# Minibinder design review: a bacterial HAD family phosphatase

The target is a bacterial phosphatase of the haloacid dehalogenase (HAD) family. The chain shown may be one domain of the full protein.

Target sequence: MIQALLLDFDGVVANTMPYHIAAWREVFSPLGIQLDPMDVYLREGSSANNIGRSILQKSNIQLPEKKIQELIDKKRQLYRQRTKAKLQEGIEELVAMAKSKKLKVALVTGSTWNTICTVLKDPFRSEFNLVITADDVSRNKPDPEPYLKAAEKIGVAPQQCLVVENAPYGIQAAKAAGMRCVAIQSTLPKEHLQGADWIFTDLHEMMSQFDLILNHRDQVETLT

The site is mostly helical and has three main parts. Target T112, W113, N114 and C117 form a partly nonpolar patch, with R125 at its edge. Target A134, D135 and D136 make an acidic stretch, while R76, Q77, R80 and Q81 line a polar, positively charged helix.

The binder has 63 residues and three helices.

Starting sequence: MPPGYSELDRQLYDVKQGVDAGEIDPALFHRMADVLADHPEESDEELEARLRAEIERYRRDHG

Backbone model:
């Protein structure tokens, strides 16, 4: 029986991805890189450091370590200064529904508090029993550590956790942690989300199936 | 705190750890988060100074 809901932030709790793309595009443009948004979307859930370095590597651009750090810091500053992201449609209702069913609710993000504070504010922020940020872990998504740490701290076994994600790295992390995973098509079409146990267009569709998802049992246990 | 994180990240992380340990009033963290949300146009240096002022005020008020 599911006892905890573990939520990704970007594209799940908040509609942030357009503003992340704009910030990345701005810092990469002077380097002659025409950013393909897919290079960000497919790596979403890892840290800004990992995303930035991956794009430089793909573009065969070598920079001194100090310059790489400056670029990533600049991206973070631009995002904060320009984001107009809001809470994802349906997220407050989903969290309220989970709480009414006595589920623990955690946020698990590859971002830092500096980034998420621009959108995640009280009173909604206080609905989360736990928040795991990038600085709480040694390895980011797709490594299972962020989700395993959340489960440990919230006191729920991985098999009793339901993850909500929107990116392949997050789905991989959830499944590697031994958790069930819902994917939302908020950023990527479903062909990139096939590792998830369920795929929905949005949080409202997920909520219409919530009791079914919470009560789902493995076919092995139901065979006679 | 892992390398590669900003001073803003460190300030927020340290206060949040104190809140989770029951050593710091959650109101401080909420004020710091509000400073970031209310001043999106400011530089990291300006925001760091604002967060430092909030922390110093808190320490004076709490001994």
């Amino acid at each position: 029986m599911i006892q905890a809901l573990l939520l990704d932030f970007d594209g799940v709790v908040a509609n942030t991805m357009p503003y992340h793309i704009a910030a990345w595009r701005e810092v990469f443009s002077p380097l002659g890189i025409q950013l393909d948004p897919m290079d960000v979307y497919l790596r979403e859930g890892s840290s800004a450091n990992n995303i930035g370095r991956s794009i430089l590597q793909k573009s065969n651009i070598q920079l001194p370590e100090k310059k790489i750090q400056e670029l990533i810091d600049k991206k973070r500053q631009l995002y904060r200064q320009r984001t107009k992201a809001k809470l994802q449609e349906g997220i407050e209702e989903l969290v309220a529904m989970a709480k009414s069913k006595k589920l623990k609710v955690a946020l698990v993000t590859g971002s830092t508090w500096n980034t998420i504070c621009t959108v995640l504010k009280d009173p909604f922020r206080s609905e989360f029993n736990l928040v795991i940020t990038a600085d709480d872990v040694s390895r980011n998504k797709p490594d299972p550590e962020p989700y395993l740490k959340a489960a440990e701290k919230i006191g729920v076994a991985p098999q009793q956790c339901l993850v909500v994600e929107n990116a392949p790295y997050g789905i991989q992390a959830a499944k590697a942690a031994g958790m069930r995973c819902v994917a939302i098509q908020s950023t990527l079409p479903k062909e990139h989300l096939q590792g998830a146990d369920w795929i929905f267009t949005d949080l409202h569709e997920m909520m219409s199936q919530f009791d079914l998802i919470l009560n789902h049992r493995d076919q092995v246990e139901t065979l006679t | 705190m892992p390398p590669g994180y900003s001073e803003l990240d460190r300030q927020l992380y340290d206060v949040k750890q104190g809140v989770d340990a029951g050593e710091i009033d959650p109101a401080l963290f909420h004020r710091m988060a509000d400073v970031l949300a209310d001043h999106p146009e400011e530089s990291d240096e300006e925001l760091e100074a604002r967060l430092r002022a909030e922390i110093e005020r808190y320490r004076r008020d709490h001994g």

In the starting design, binder helix 1 and the loop before it lie against target T112 to N114, A134 and D135. Helix 2 covers target W113 and C117, and the following loop and helix 3 meet target Q77 and R80.

All structures and binding effects here are computed predictions, with no experimental measurements behind them. Each round makes one substitution in the current lead, the best design so far, and is judged against it.

## Round 1: A33F

Phenylalanine replaces binder A33, a helix 2 residue that rests against target C117. The variant is a poorer predicted binder, so the starting design remains the current lead. Its placement on the target is uncertain, leaving no reliable contacts to interpret. A rigid aromatic ring may be too bulky for this space.

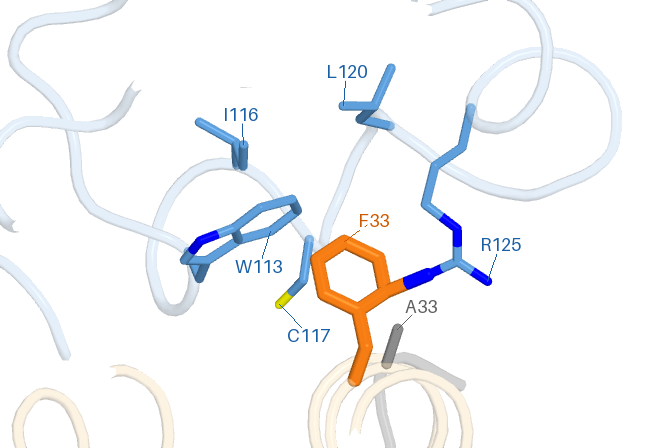
Binder substitution A33F, with the old side chain in gray, the new one in orange and target residues, including W113, C117 and R125, in blue. In every panel, a dashed line is a polar contact in that particular model; some don't hold up in repeat predictions, and the text doesn't count them.

## Round 2: D9L

Binder D9 in helix 1 sits against target T112 and hydrogen bonds to it. With leucine here, the design is predicted to bind far worse, and D9 stays. No dependable binding arrangement emerges. Leucine has roughly the shape of aspartate but no polar side-chain atoms, which suggests that the position depends on polar bonding.

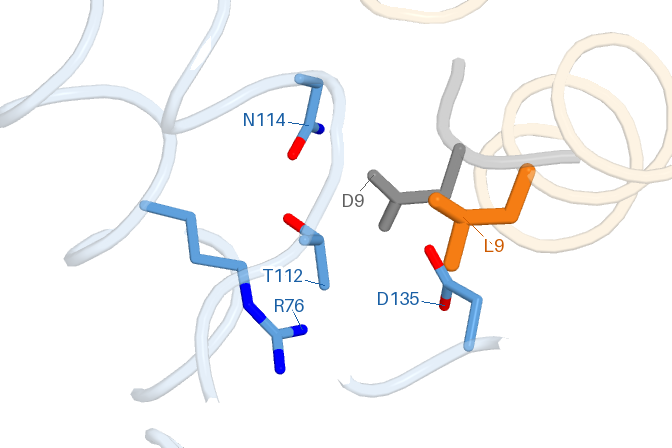
Binder substitution D9L beside target R76, T112, N114 and D135.

## Round 3: L36V

Binder L36 in helix 2, which only grazes target N114 and C117, is shortened to valine. The result is a better predicted binder, and L36V becomes the current lead.

V36 settles against target C117, and binder Q17 gains a hydrogen bond to target D136. Since a smaller side chain makes the fuller contact, the likely explanation is that it lets the helix seat more comfortably.

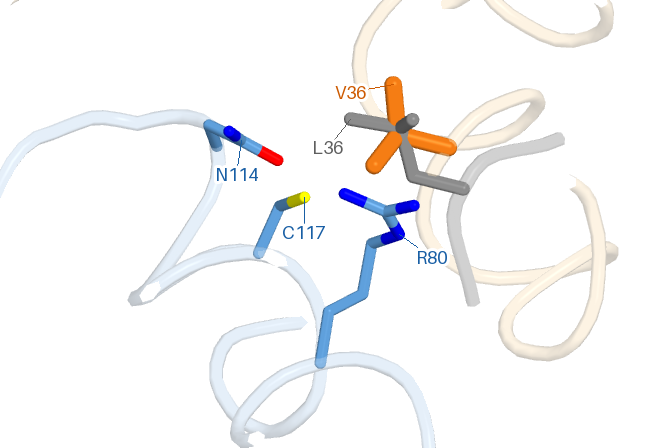
Binder substitution L36V with target R80, N114 and C117.

## Round 4: E42D

Binder E42, in the loop before helix 3, hydrogen bonds through its backbone to target R80. Aspartate keeps the charge on a shorter side chain. This variant is predicted to bind worse and is set aside.

D42 makes backbone hydrogen bonds to target R80 and Q81, and binder A33 gains contact with target C117, but the bond from binder Q17 to target D136 disappears. A local gain may come at the expense of fit elsewhere.

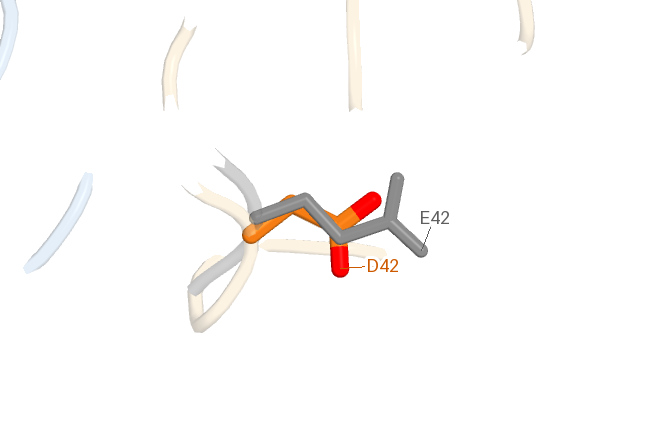
Binder substitution E42D, with no target residue near enough to be drawn.

## Round 5: Y5R

Arginine replaces binder Y5, a residue of the N-terminal loop that lies across target T112, A134 and D135. The design is a poorer predicted binder, so tyrosine is retained.

R5 touches target D135, forms a salt bridge with it and hydrogen bonds to its backbone, but gives up the other contacts. Binder D9 also loses a salt bridge to target R76 and ends up near the like charge of target D135. These costs probably outweigh both the new ion pair and an added contact between binder A33 and target C117.

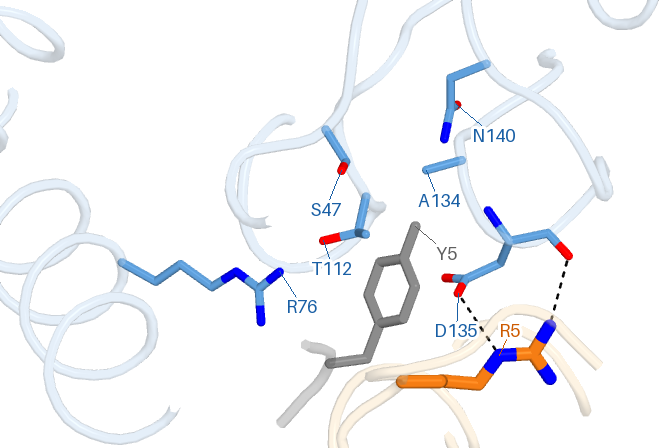
Binder substitution Y5R among target residues including R76, T112, A134 and D135.

## Round 6: D44L

Binder D44 in helix 3 forms a salt bridge with target R80. Changing it to leucine gives a far poorer predicted binder, and the current lead stands. L44 hardly reaches the arginine, and binder Q17 loses its hydrogen bond to target D136. The likely cost is the loss of a charge pair with little nonpolar contact in return.

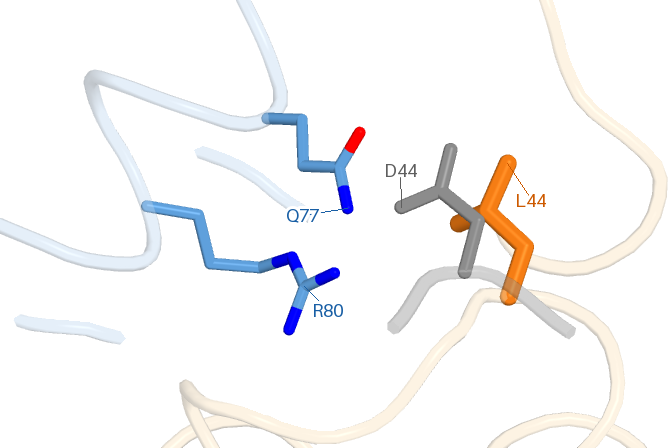
Binder substitution D44L next to target Q77 and R80.

## Round 7: A37Q

Glutamine replaces binder A37 in helix 2, which has only glancing contact with target C117, T118 and K121. The variant is predicted to bind worse and is not kept.

Q37 hydrogen bonds to the backbone of target C117 and L120 and leans on C117 and K121. Target C117 gains contact with binder A33 but loses it with binder V36. The longer side chain may disturb the seating of the valine, and its hydrogen bonds may only replace ones otherwise made with water.

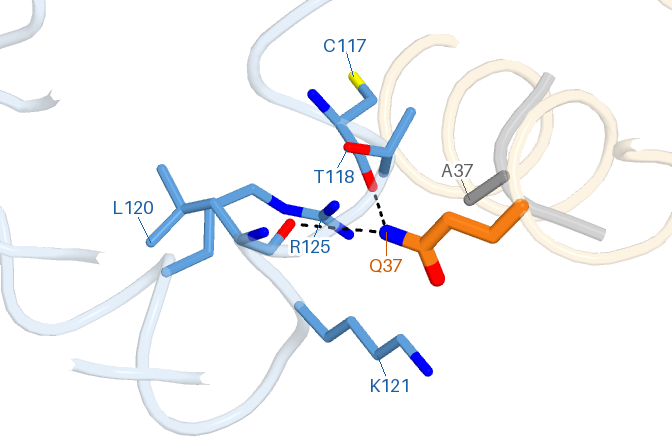
Binder substitution A37Q with target C117, T118, L120, K121 and R125.

## Round 8: F29R

Binder F29 in helix 2 lies against target W113. With arginine in its place, the design is predicted to bind much worse, so F29 stays. The complex cannot be modelled with confidence. A reasonable inference is that the broad tryptophan ring is better served here by a nonpolar partner than by a flexible, charged one.

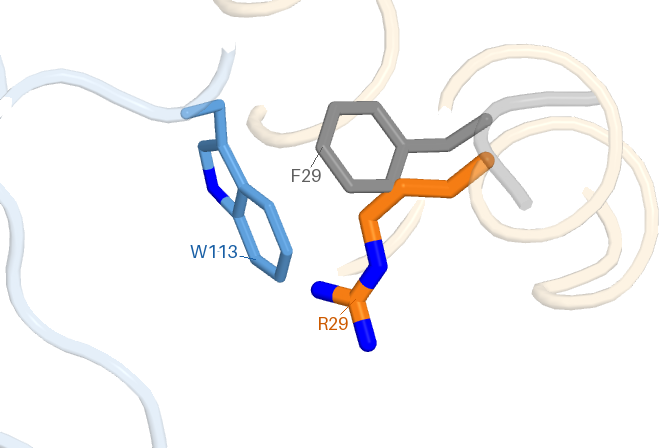
Binder substitution F29R beside target W113.

## Round 9: P3F

Binder P3, in the N-terminal loop, brushes target N49 and Q69. Phenylalanine here makes a poorer predicted binder and is not carried forward.

F3 contacts target R53, I68 and Q69, while the bond between binder Q17 and target D136 is lost. Covering this largely polar edge may be worth less than the backbone restraint that proline provides.

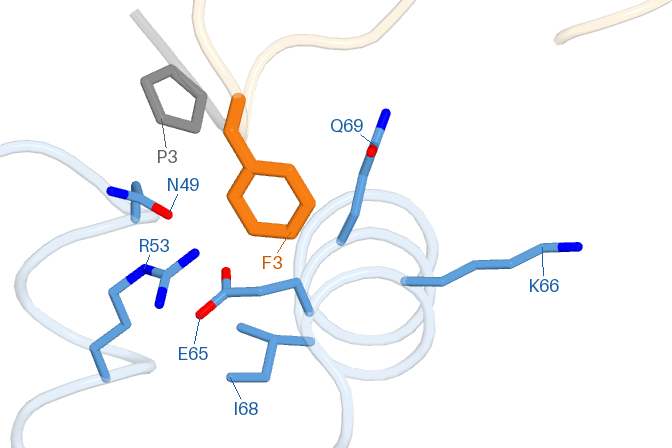
Binder substitution P3F near target residues including N49, R53, I68 and Q69.

## Round 10: E41Y

Tyrosine replaces binder E41, which sits in the loop after helix 2 and makes a backbone hydrogen bond to target Q81. The variant is predicted to bind far worse, leaving the current lead in place.

Y41 rests on target Q81 without that hydrogen bond, and binder Q17 no longer bonds to target D136. The ring may shift the loop, and removing a negative charge near a basic helix could add to the penalty.

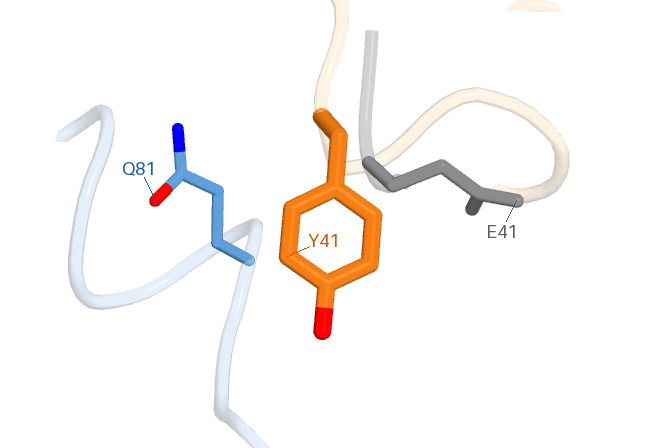
Binder substitution E41Y beside target Q81.

## Round 11: L12V

Binder L12 in helix 1, in contact with target W113 and N114, is shortened to valine. This is a much poorer predicted binder, and leucine is retained.

V12 reaches only target W113. Binder L8 and D9 gain hydrogen bonds to target N114, and binder K16 pairs with target D136, but binder Y5 and Q17 lose their respective contacts with target D135 and D136. The new polar contacts apparently cannot replace the fit of leucine. Valine's lower preference for helices may also contribute.

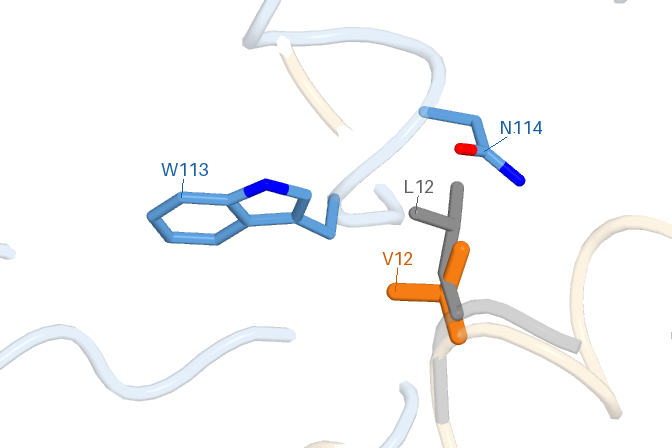
Binder substitution L12V with target W113 and N114.

## Round 12: A27E

Binder A27 in helix 2 has no consistent contact with the target. With glutamate here, the design is predicted to bind worse, so alanine stays. E27 likewise finds no lasting partner, and binder D9 gains a hydrogen bond to target N114. The contacts do not explain this result.

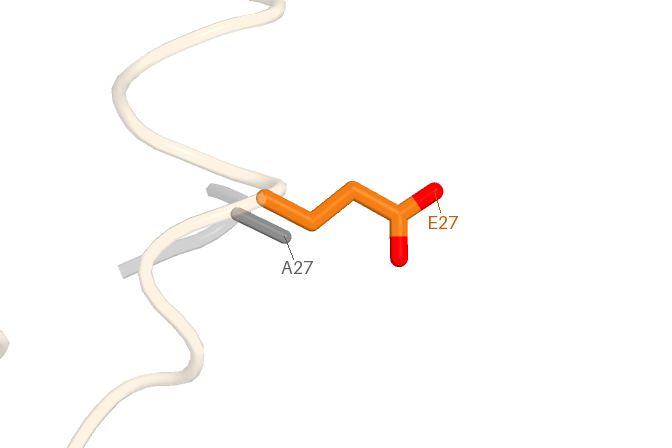
Binder substitution A27E, with no target residue close enough to show.

## Round 13: P40A

Alanine replaces binder P40, which lies in the loop after helix 2 and only skims target R80 and Q81. The variant is a far better predicted binder, making L36V/P40A the current lead.

A40 fits against target R80 and forms a backbone hydrogen bond with it. Binder E42 adds a backbone bond to target Q81, and binder D9 bonds to target N114. Removing the proline ring probably frees the loop to align its backbone with the target's polar side chains.

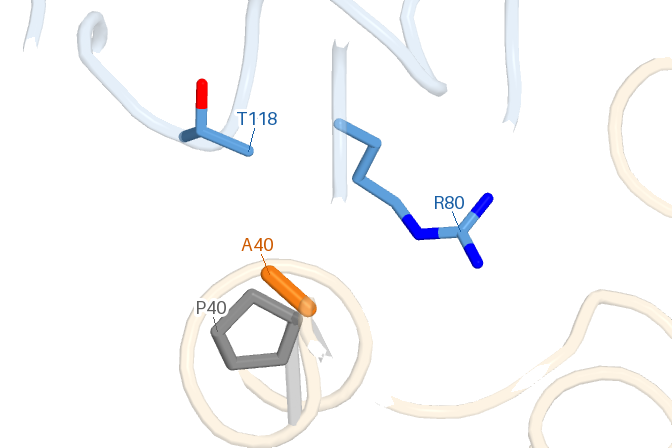
Binder substitution P40A with target R80 and T118.

## Round 14: A33L

In the current lead, binder A33 makes only light contact with target C117 and R125. With leucine at this helix 2 position, the design is predicted to bind better, and A33L/L36V/P40A takes over as the current lead.

L33 spans target W113, C117 and R125. Its branched, flexible side chain plausibly fills space that alanine leaves open and phenylalanine fits poorly. However, round 1 lacks the other two substitutions, so the comparison with phenylalanine is indirect.

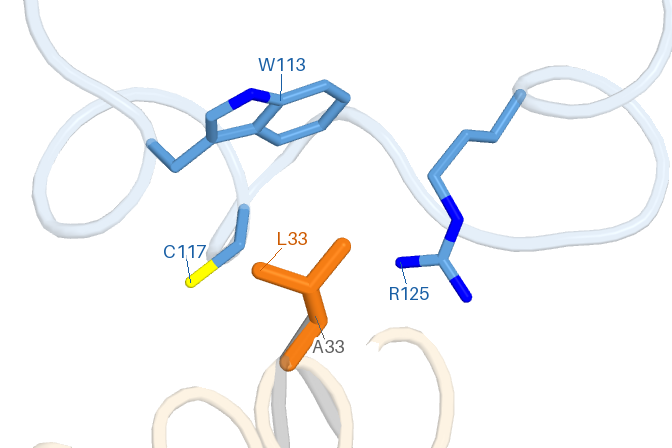
Binder substitution A33L with target W113, C117 and R125.

## Round 15: L33E

Glutamate replaces binder L33 where it meets target W113, C117 and R125. The result is a far poorer predicted binder, so L33 stays.

E33 touches the same residues and adds a salt bridge to target R125, while binder K16 gains contact with target W113. Stripping water from a carboxylate beside tryptophan and cysteine probably costs more than the salt bridge returns.

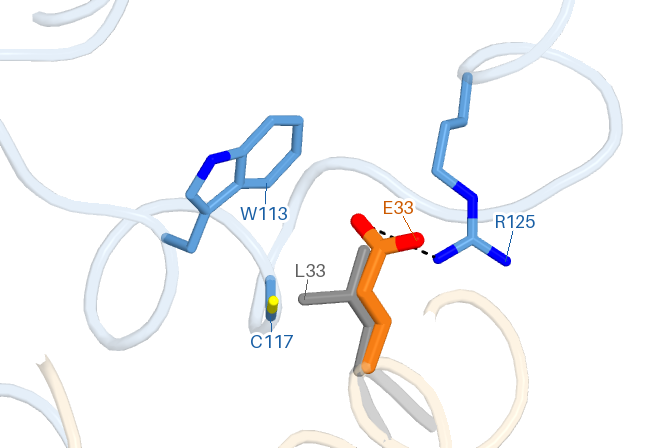
Binder substitution L33E with target W113, C117 and R125.

## Final design: A33L/L36V/P40A

The best design in the series carries A33L/L36V/P40A. It is predicted to bind far better than the start, and its interface is modelled with confidence.

Final sequence: MPPGYSELDRQLYDVKQGVDAGEIDPALFHRMLDVVADHAEESDEELEARLRAEIERYRRDHG

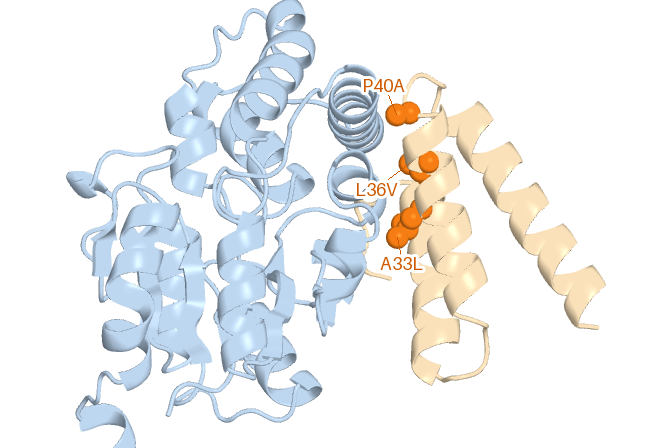
The final complex, with the target in pale blue, the binder in pale orange and the A33L/L36V/P40A side chains as orange spheres.

## What this target wants from a binder

Around target W113, N114 and C117, the predictions favor nonpolar side chains of well-matched size: binder L12, F29, L33 and V36, with a small A37 alongside. They disfavor arginine at 29, glutamate or phenylalanine at 33 and glutamine at 37. Size is specific to the position, since trimming leucine to valine helps predicted binding at 36 and greatly harms it at 12.

In the polar regions, the predictions favor keeping binder D9 against target T112 and R76, binder D44 against target R80, and the ring of binder Y5 across target T112, A134 and D135. Leucine is a very poor replacement for either aspartate. The binder loop facing target R80 and Q81 bonds through its backbone and fares best with A40, E41 and E42. At the periphery, binder P3 and A27 are preferred to the alternatives tried.

Added contacts alone are an unreliable guide. Y5R and L33E each create a salt bridge, yet both are predicted to bind worse. The predictions favor substitutions that improve a loose fit while preserving the nonpolar contacts and charge pairs around it.